# Mutating a nanobody against GMP synthase

The target was GMP synthase from a Cloacimonadota bacterium.

Target sequence: MLTDEFDWLELLGEWLRYFAKKHVPILGICFGHQIIAHAWGGKVLDNPNGIEVGTKQIDFRKEVKNDQLLKEYYPVINAQVSHVQSVITLPEDTIVLASSKQEPYQAFRIGENIWGLQFHPEFNADIIKKLIVSKDKKYPGKIDVDRLLAEVKETPESYSILRKFGEIVTSNS

Starting nanobody, numbered sequentially along the chain: QVQLQESGGGLVQAGGSLRLSCAASGNIFDIFRMGWYRQAPGKEREFVAAINYSGGTDYADSVKGRFTISRDNAKNTVYLQMNSLKPEDTAVYYCASRGGEYWGQGTQVTVSS

Predicted structure:
């Protein structure tokens, strides 16, 4: 059923906008980052800079210093990344918070409480190793598997973003 | 809980160097970002330098090029190498974690002319 994914994506977008009006904190990771961008009028296409996979440096912009979720990660962290598509056009009034060499929109915020992360704070080194191999099989000749595997490392600082988001969600000001 | 222990302060002539250390213990998430602040008599505490777990650094403009922050993740210890010291650098220097949520006791740095 070709329309089933379209129907649930539009319903999810309506749901996200509803809870955003209620000031509910929202964090979208990878596909969720792209769904948030789409729901607020952005555009998602294949990444013009190619496949991004592996442990990558995430560079935070100075604007992040005023961001309640991400301020302590300035100026740079390592994170696990795996995506083929990217947000090409951001929604209006989006604040860009971070980039990588291959992805200008690694992190953004809409309003005060809606974050999108293209990287995967939830992944560990073992998961990204498997994804590097899987991406090479699916897209032969598009990535340097040996170099990417050699660059893999643990990213516990990136993982701590999930704990920080949990603190925001449970805060009772 | 987090515990922070500074060392390396003292008296030094202008143009000299000092190296401060801060040993940290406690929950690893609370010490991923470590930094140095300072407070001169009669002034507010001000930011000096910070370093995160991945090695990214940030500096106050007044110390750029003279001070270098570094860390040893295996020892959970942060260092501040202070070169070309000026009398204006005289202050109590505090180690802090998580943007000032946890503080050490402070160590005095006095720069004489």

All structures and binding changes here were computed, reflecting a model's assessment of each variant's interface rather than any measurement.

Round 1. The nanobody received F29L in CDR1 and G56L in CDR2. F29 had rested against Y159, S160 and R163 on a target helix, while G56 had only grazed target P75 and V76. Once both mutations were in the sequence, predicted affinity was far lower than that of the starting design, which remained the current lead. The variant could not be placed reliably on the target. Either losing the ring or adding bulk at 56 could have been responsible.

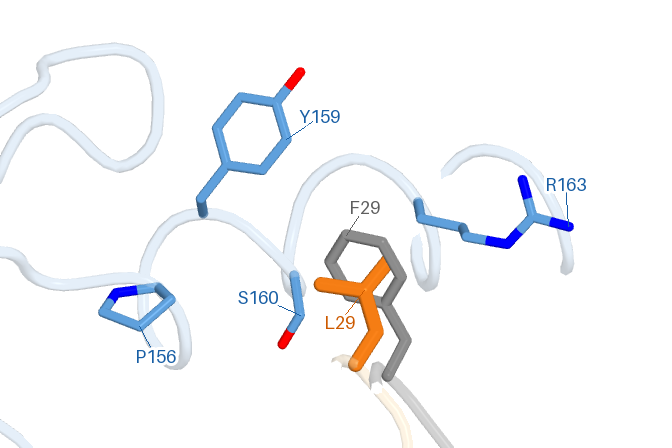
F29L beside target P156, Y159, S160 and R163, with the old side chain gray, the new one orange and target residues blue. Here and below, any dashes link polar atoms that lie close in one sampled model; the text goes by what most predictions agree on, which may be fewer bonds.

Round 2. Y53R and G56I both altered CDR2. Y53 had lain against target P156 and E157, hydrogen bonding to E157 through its backbone, and G56 had made little contact. What the pair did to predicted binding was weaken it greatly, and both were discarded. No dependable binding mode emerged. Arginine may have been a poor substitute for a ring against proline, or isoleucine may have strained a loop that needed glycine's flexibility.

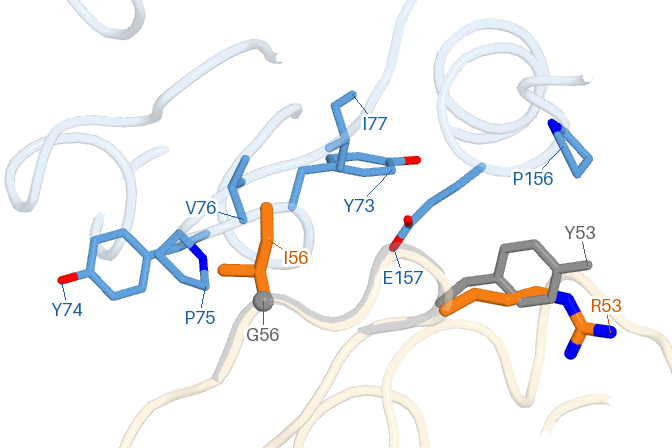
Y53R and G56I, overlaid on the earlier design's pose, near target Y73 to I77, P156 and E157.

Round 3. F32Y added a hydroxyl to a CDR1 ring that had contacted target P156, E157 and S160. When binding was assessed, the variant was predicted to bind less strongly than the current lead and was dropped. Y32 hydrogen bonded to target E72 and Y73 and lay against Y73, E157 and S160, leaving P156 to nanobody I28 and F29. Nanobody D30 gained a salt bridge to target R163, while nanobody N52 lost its packing on E157. The new polar contacts apparently did not repay this rearrangement.

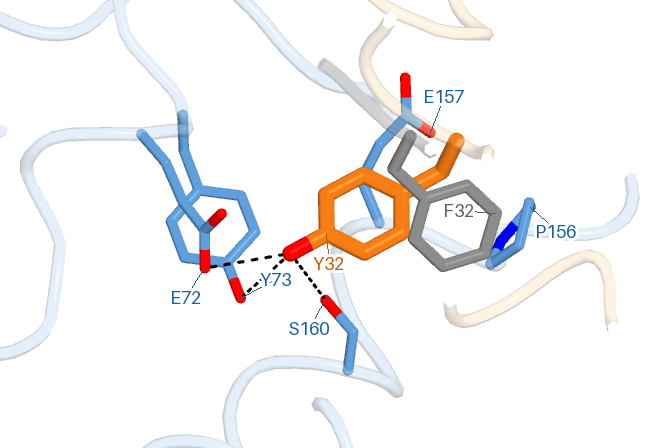
F32Y with target E72, Y73, P156, E157 and S160.

Round 4. F29Y and F32L changed two phenylalanines that had shared one target helix, F29 at Y159, S160 and R163, and F32 at P156, E157 and S160. Grafting them onto the current lead improved its predicted grip, and the variant became the new lead. Y29 kept the old contacts and added P156, while L32 touched only P156 and E157. A smaller hydrophobic residue may have let the neighboring ring settle along the helix, although neither mutation was tested alone.

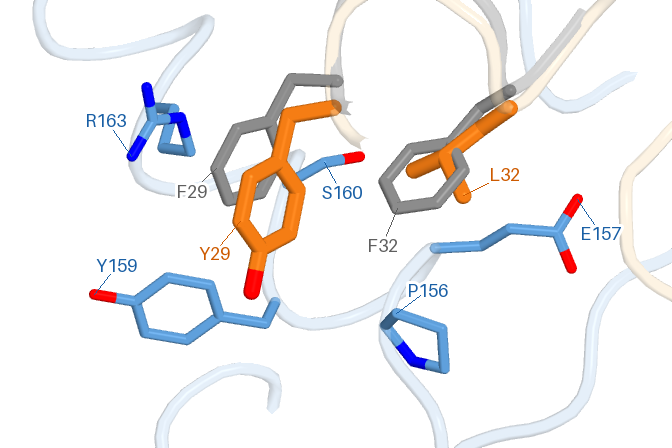
F29Y and F32L with target P156, E157, Y159, S160 and R163.

Round 5. L32D was combined with E101D in CDR3. L32 had sat against target P156 and E157, and E101 had scarcely reached target K164. This variant was predicted to bind far more loosely than the current lead and was rejected. Its position on the target was uncertain. Replacing a hydrophobic contact with a negative charge beside E157 seemed the likelier cause, though E101D could have contributed.

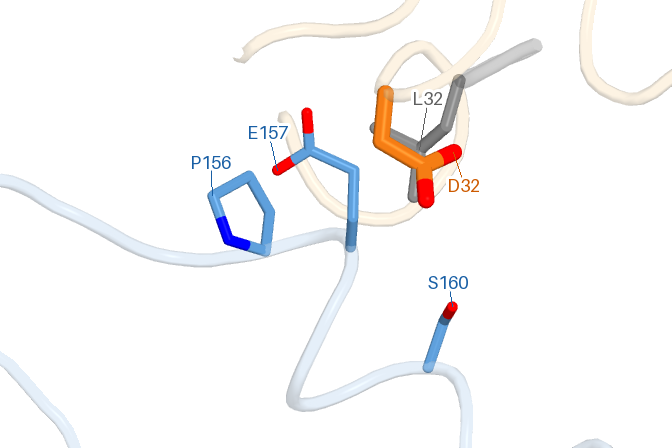
L32D near target P156, E157 and S160.

Round 6. Y29V came with T57W in CDR2. Y29 had spanned target P156, Y159, S160 and R163, whereas T57 had just brushed target P75. With both in place, expected affinity was lower, and the current lead stood. V29 reached only S160 and R163, and W57 still hardly met P75. Valine was probably too short to cover the helix, but the two effects were not separated.

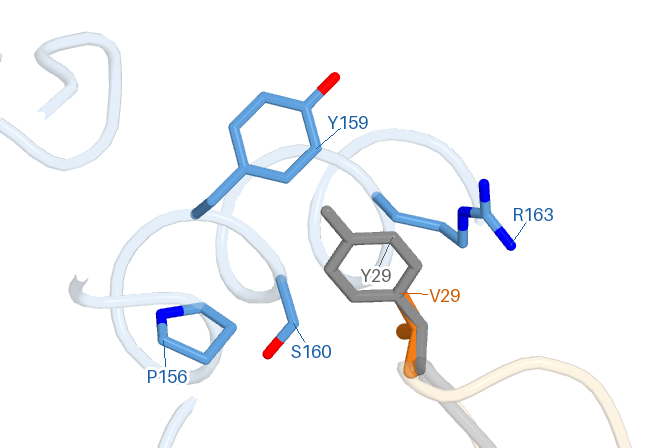
Y29V with target P156, Y159, S160 and R163.

Round 7. S54G removed a CDR2 side chain. The serine had touched I77 on a target strand and hydrogen bonded to target E157 through both its hydroxyl and its backbone. The mutation strengthened predicted binding and was carried forward in a new lead. G54 kept only the backbone bond, so the contacts did not explain the gain. Glycine may have allowed a more relaxed loop conformation.

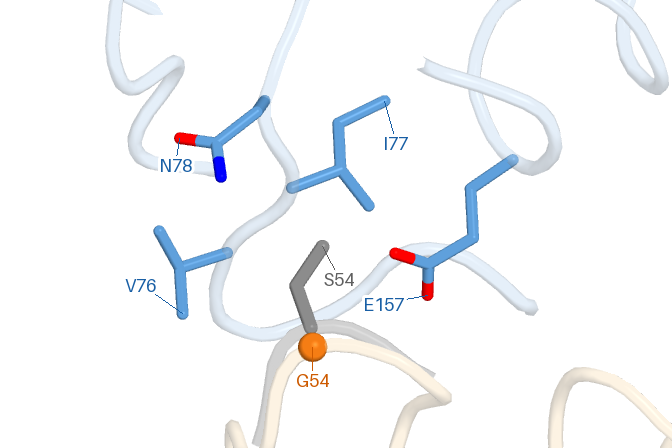
S54G with target V76, I77, N78 and E157.

Round 8. R33Y replaced a CDR1 arginine that had hydrogen bonded to the backbone of target E72 and Y74, besides packing and forming a salt bridge with E72. On assessment, the variant was expected to bind much less strongly than the current lead and was set aside. Y33 retained only the packing. Nanobody N52 lost its bond to the target Y73 backbone, and nanobody G99 its bond to E72. New contacts from nanobody D30 to target R163 and from N52 to target E157 evidently could not replace the network around the arginine.

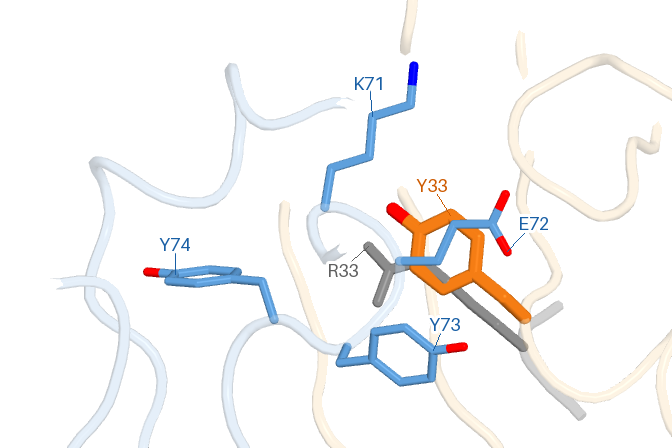
R33Y with target K71, E72, Y73 and Y74.

Round 9. N52Q was paired with Y53R. N52 had hydrogen bonded to the backbone of target Y73, Y74 and V76, and Y53 had covered target P156 and E157. Adding the pair to the current lead sharply loosened its predicted grip, so neither was kept. The longer Q52 bonded to the backbone of E72 and Y73 instead. R53 kept its backbone bond to E157 but lost the packing and formed no salt bridge. Either the shifted bonds or the missing ring could have accounted for the decline.

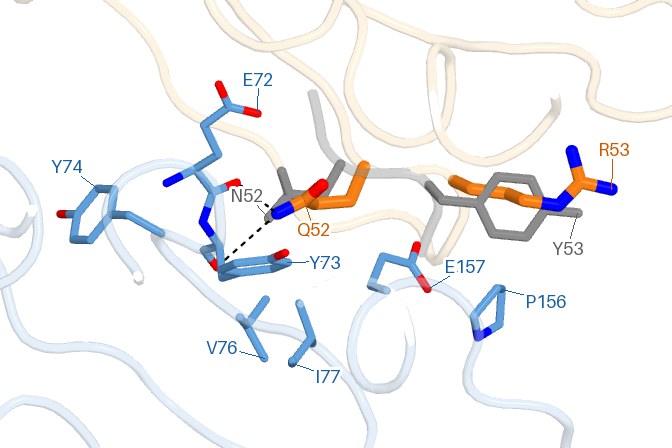
N52Q and Y53R with target E72, Y73, Y74, V76, I77, P156 and E157.

Round 10. D58Y changed a CDR2 aspartate that had formed a salt bridge with target K65 and leaned on target Y74. This nanobody was predicted to bind far more loosely than the current lead, which was retained. The model found no convincing placement for it. Tyrosine could not supply the charge that paired with K65, and its ring may also have crowded Y74.

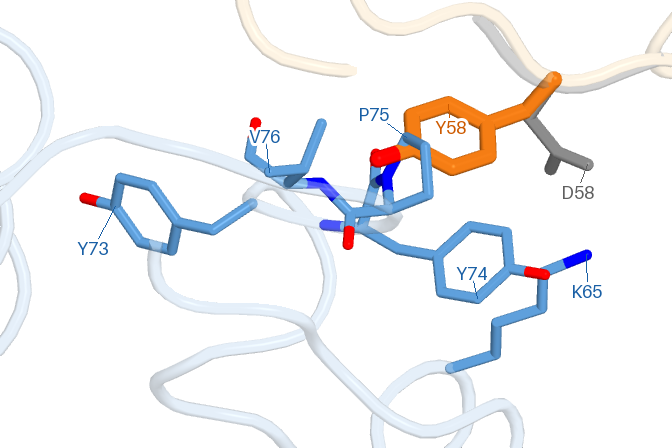
D58Y, overlaid on the earlier design's pose, near target K65 and Y73 to V76.

Round 11. Y29N put a small polar residue in place of the ring that, in the current lead, lay along target P156, Y159 and R163. Once it was in the sequence, computed affinity fell, and Y29 was kept. N29 made only glancing contact with R163. Nanobody D30 gained a salt bridge to that arginine, but nanobody R98 brought a like charge near it. This single mutation supported the inference that position 29 needed a broad packing surface.

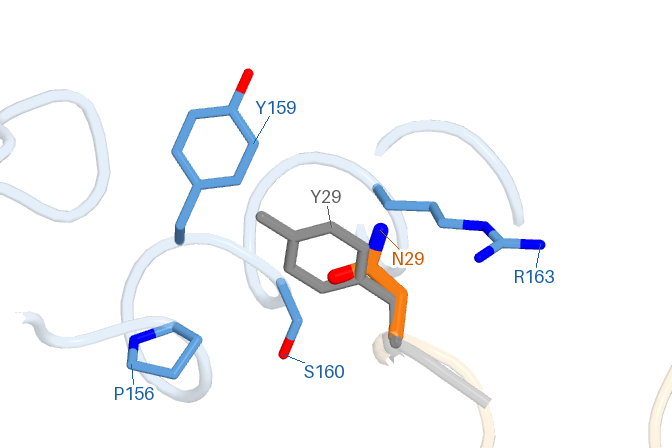
Y29N with target P156, Y159, S160 and R163.

Round 12. R33Y was combined with N52V. R33 had bonded to target E72 and Y74, and N52 to the backbone of target Y73, Y74 and V76. Their joint effect was to weaken predicted binding severely, and the current lead was unchanged. No reliable complex was obtained, plausibly because both sets of hydrogen bonds were disrupted. Since R33Y alone had already been very damaging, the cost of N52V remained unknown.

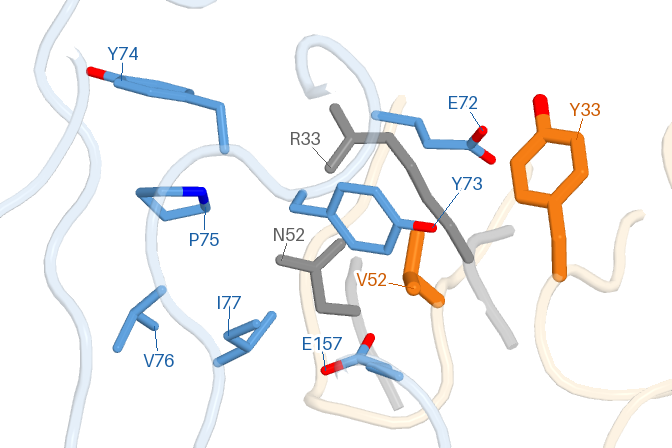
N52V and R33Y near target E72 to I77 and E157.

Round 13. R33F put a nonpolar ring in place of the arginine that had engaged the charge of target E72 and the backbone of E72 and Y74. The variant was computed to bind much less strongly than the current lead and was abandoned. F33 lay against target E72, Y73 and E157 without hydrogen bonding, and nanobody N52 lost its bonds to Y73 and Y74. Wider packing seemed no substitute for polar bonds, and R33 appeared to help hold N52 in position.

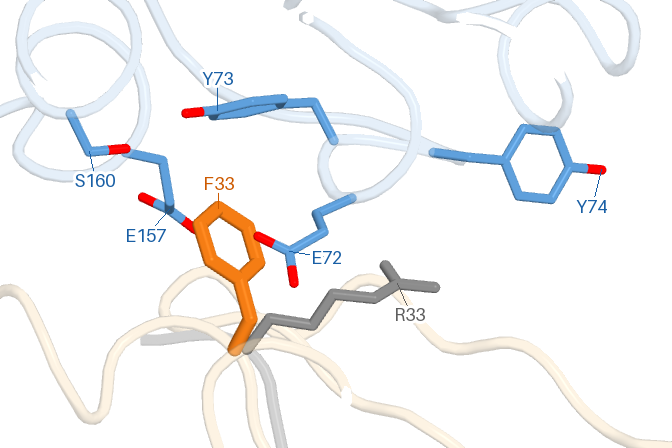
R33F with target E72, Y73, Y74, E157 and S160.

Round 14. N52I and Y53D replaced the amide bonded to the backbone of target Y73, Y74 and V76 and the ring lying on target P156 and E157. Grafting them onto the current lead greatly loosened its modelled grip, and they were not retained. The binding mode was unresolved. Isoleucine's side chain could not hydrogen bond, and aspartate would have brought a like charge toward E157, so either might have sufficed.

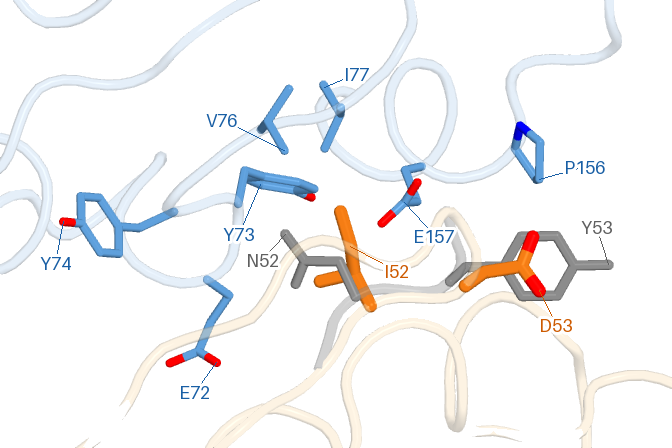
N52I and Y53D, overlaid on the earlier design's pose, near target E72, Y73, Y74, V76, I77, P156 and E157.

Round 15. R33Q substituted a neutral amide for the arginine at target E72 and Y74. For this variant, the prediction was far looser binding than the current lead, so R33 stayed. The complex could not be modelled with confidence. Together with the aromatic substitutions, this suggested that the site needed arginine's combination of reach, positive charge and multiple hydrogen bond donors.

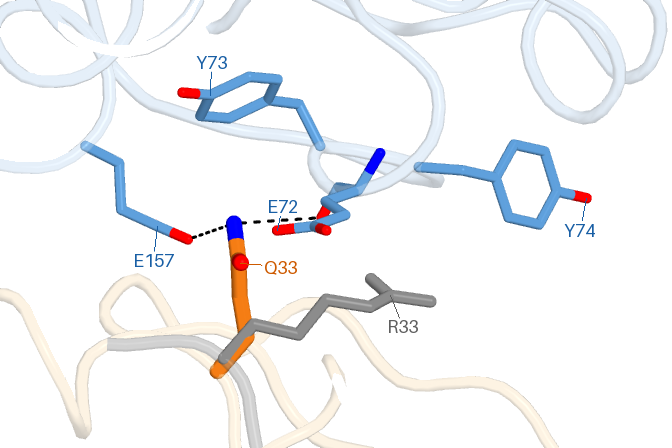
R33Q near target E72, Y73, Y74 and E157.

Round 16. G54S restored the original serine, and G99S altered CDR3. The two glycines had made backbone hydrogen bonds, G54 to target E157 and G99 to target E72. With both serines present, predicted affinity was lower, and the current lead was kept. S54 regained its contact with target I77 and its hydrogen bonds to E157 and the N78 backbone, while nanobody N52 packed on E157. S99 only skimmed E72. The decline agreed with round 7's preference for G54, though G99S may have shared the cost.

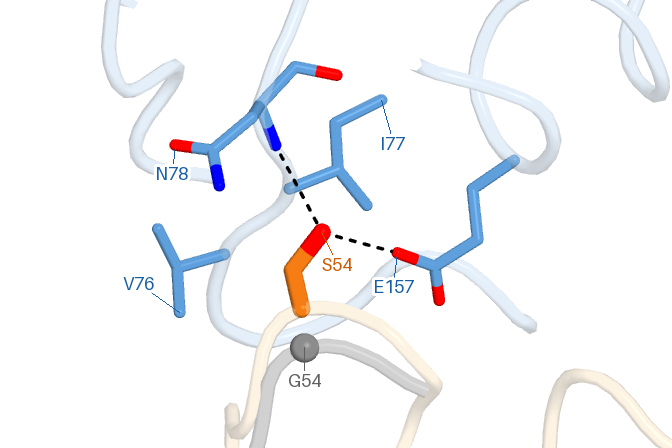
G54S with target V76, I77, N78 and E157.

Round 17. T57I was paired with G99D. T57 had lightly touched target P75, and the backbone of G99 had bonded to target E72. What the pair did to predicted binding was strengthen it, and both entered the lead. I57 remained marginal at P75, and D99 only grazed target K71 and E72, without the backbone bond. However, nanobody R98 gained packing and a salt bridge with E72, and nanobody E101 no longer lay near the like charge of target E167. The benefit may therefore have been indirect, and it could not be assigned to either mutation.

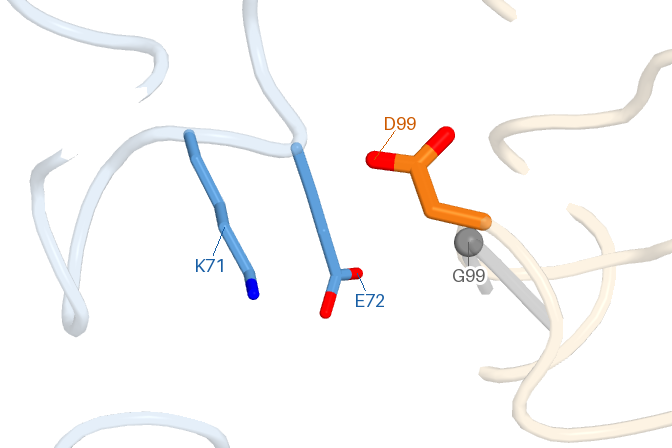
G99D with target K71 and E72.

The best design overall carried F29Y, F32L, S54G, T57I and G99D. It was predicted to bind far more strongly than the starting nanobody, with a confidently modelled interface.

Final nanobody sequence: QVQLQESGGGLVQAGGSLRLSCAASGNIYDILRMGWYRQAPGKEREFVAAINYGGGIDYADSVKGRFTISRDNAKNTVYLQMNSLKPEDTAVYYCASRDGEYWGQGTQVTVSS

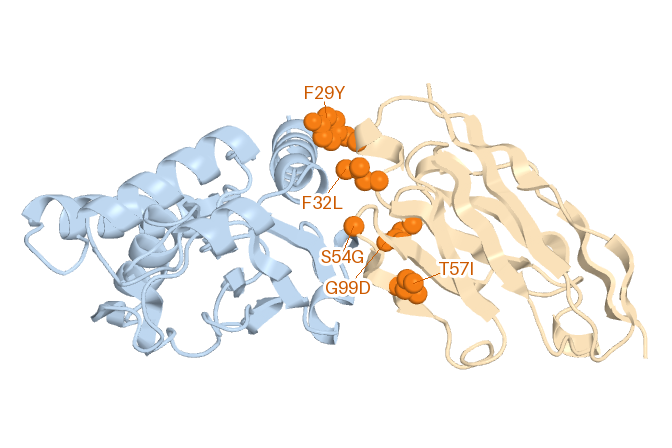
The whole final complex, with the target pale blue, the nanobody pale orange and side chains that differ from the start as orange spheres.

Against this target, the predictions favored a nanobody that combined packing with specific polar bonds. The target helix from P156 to R163 was best covered by an aromatic ring at 29, a compact hydrophobic residue at 32 and tyrosine at 53, with glycine at 54 keeping a backbone bond to target E157. The target stretch from E72 to V76 favored hydrogen bonds to its backbone from nanobody R33 and N52. Salt bridges from nanobody D58 to target K65, and from nanobody R98 to target E72 and E167, completed the interface. Nanobody I57 and D99 were favored as a pair despite little direct contact.

The predictions argued most clearly against replacing R33 or putting tyrosine in place of D58, and also against asparagine at 29 or tyrosine at 32. Evidence from paired mutations further discouraged smaller aliphatic residues at 29, acids at 32 or 53 near target E157, replacement of N52 or Y53, and bulk at 56. Extra contacts alone were an unreliable guide to predicted affinity.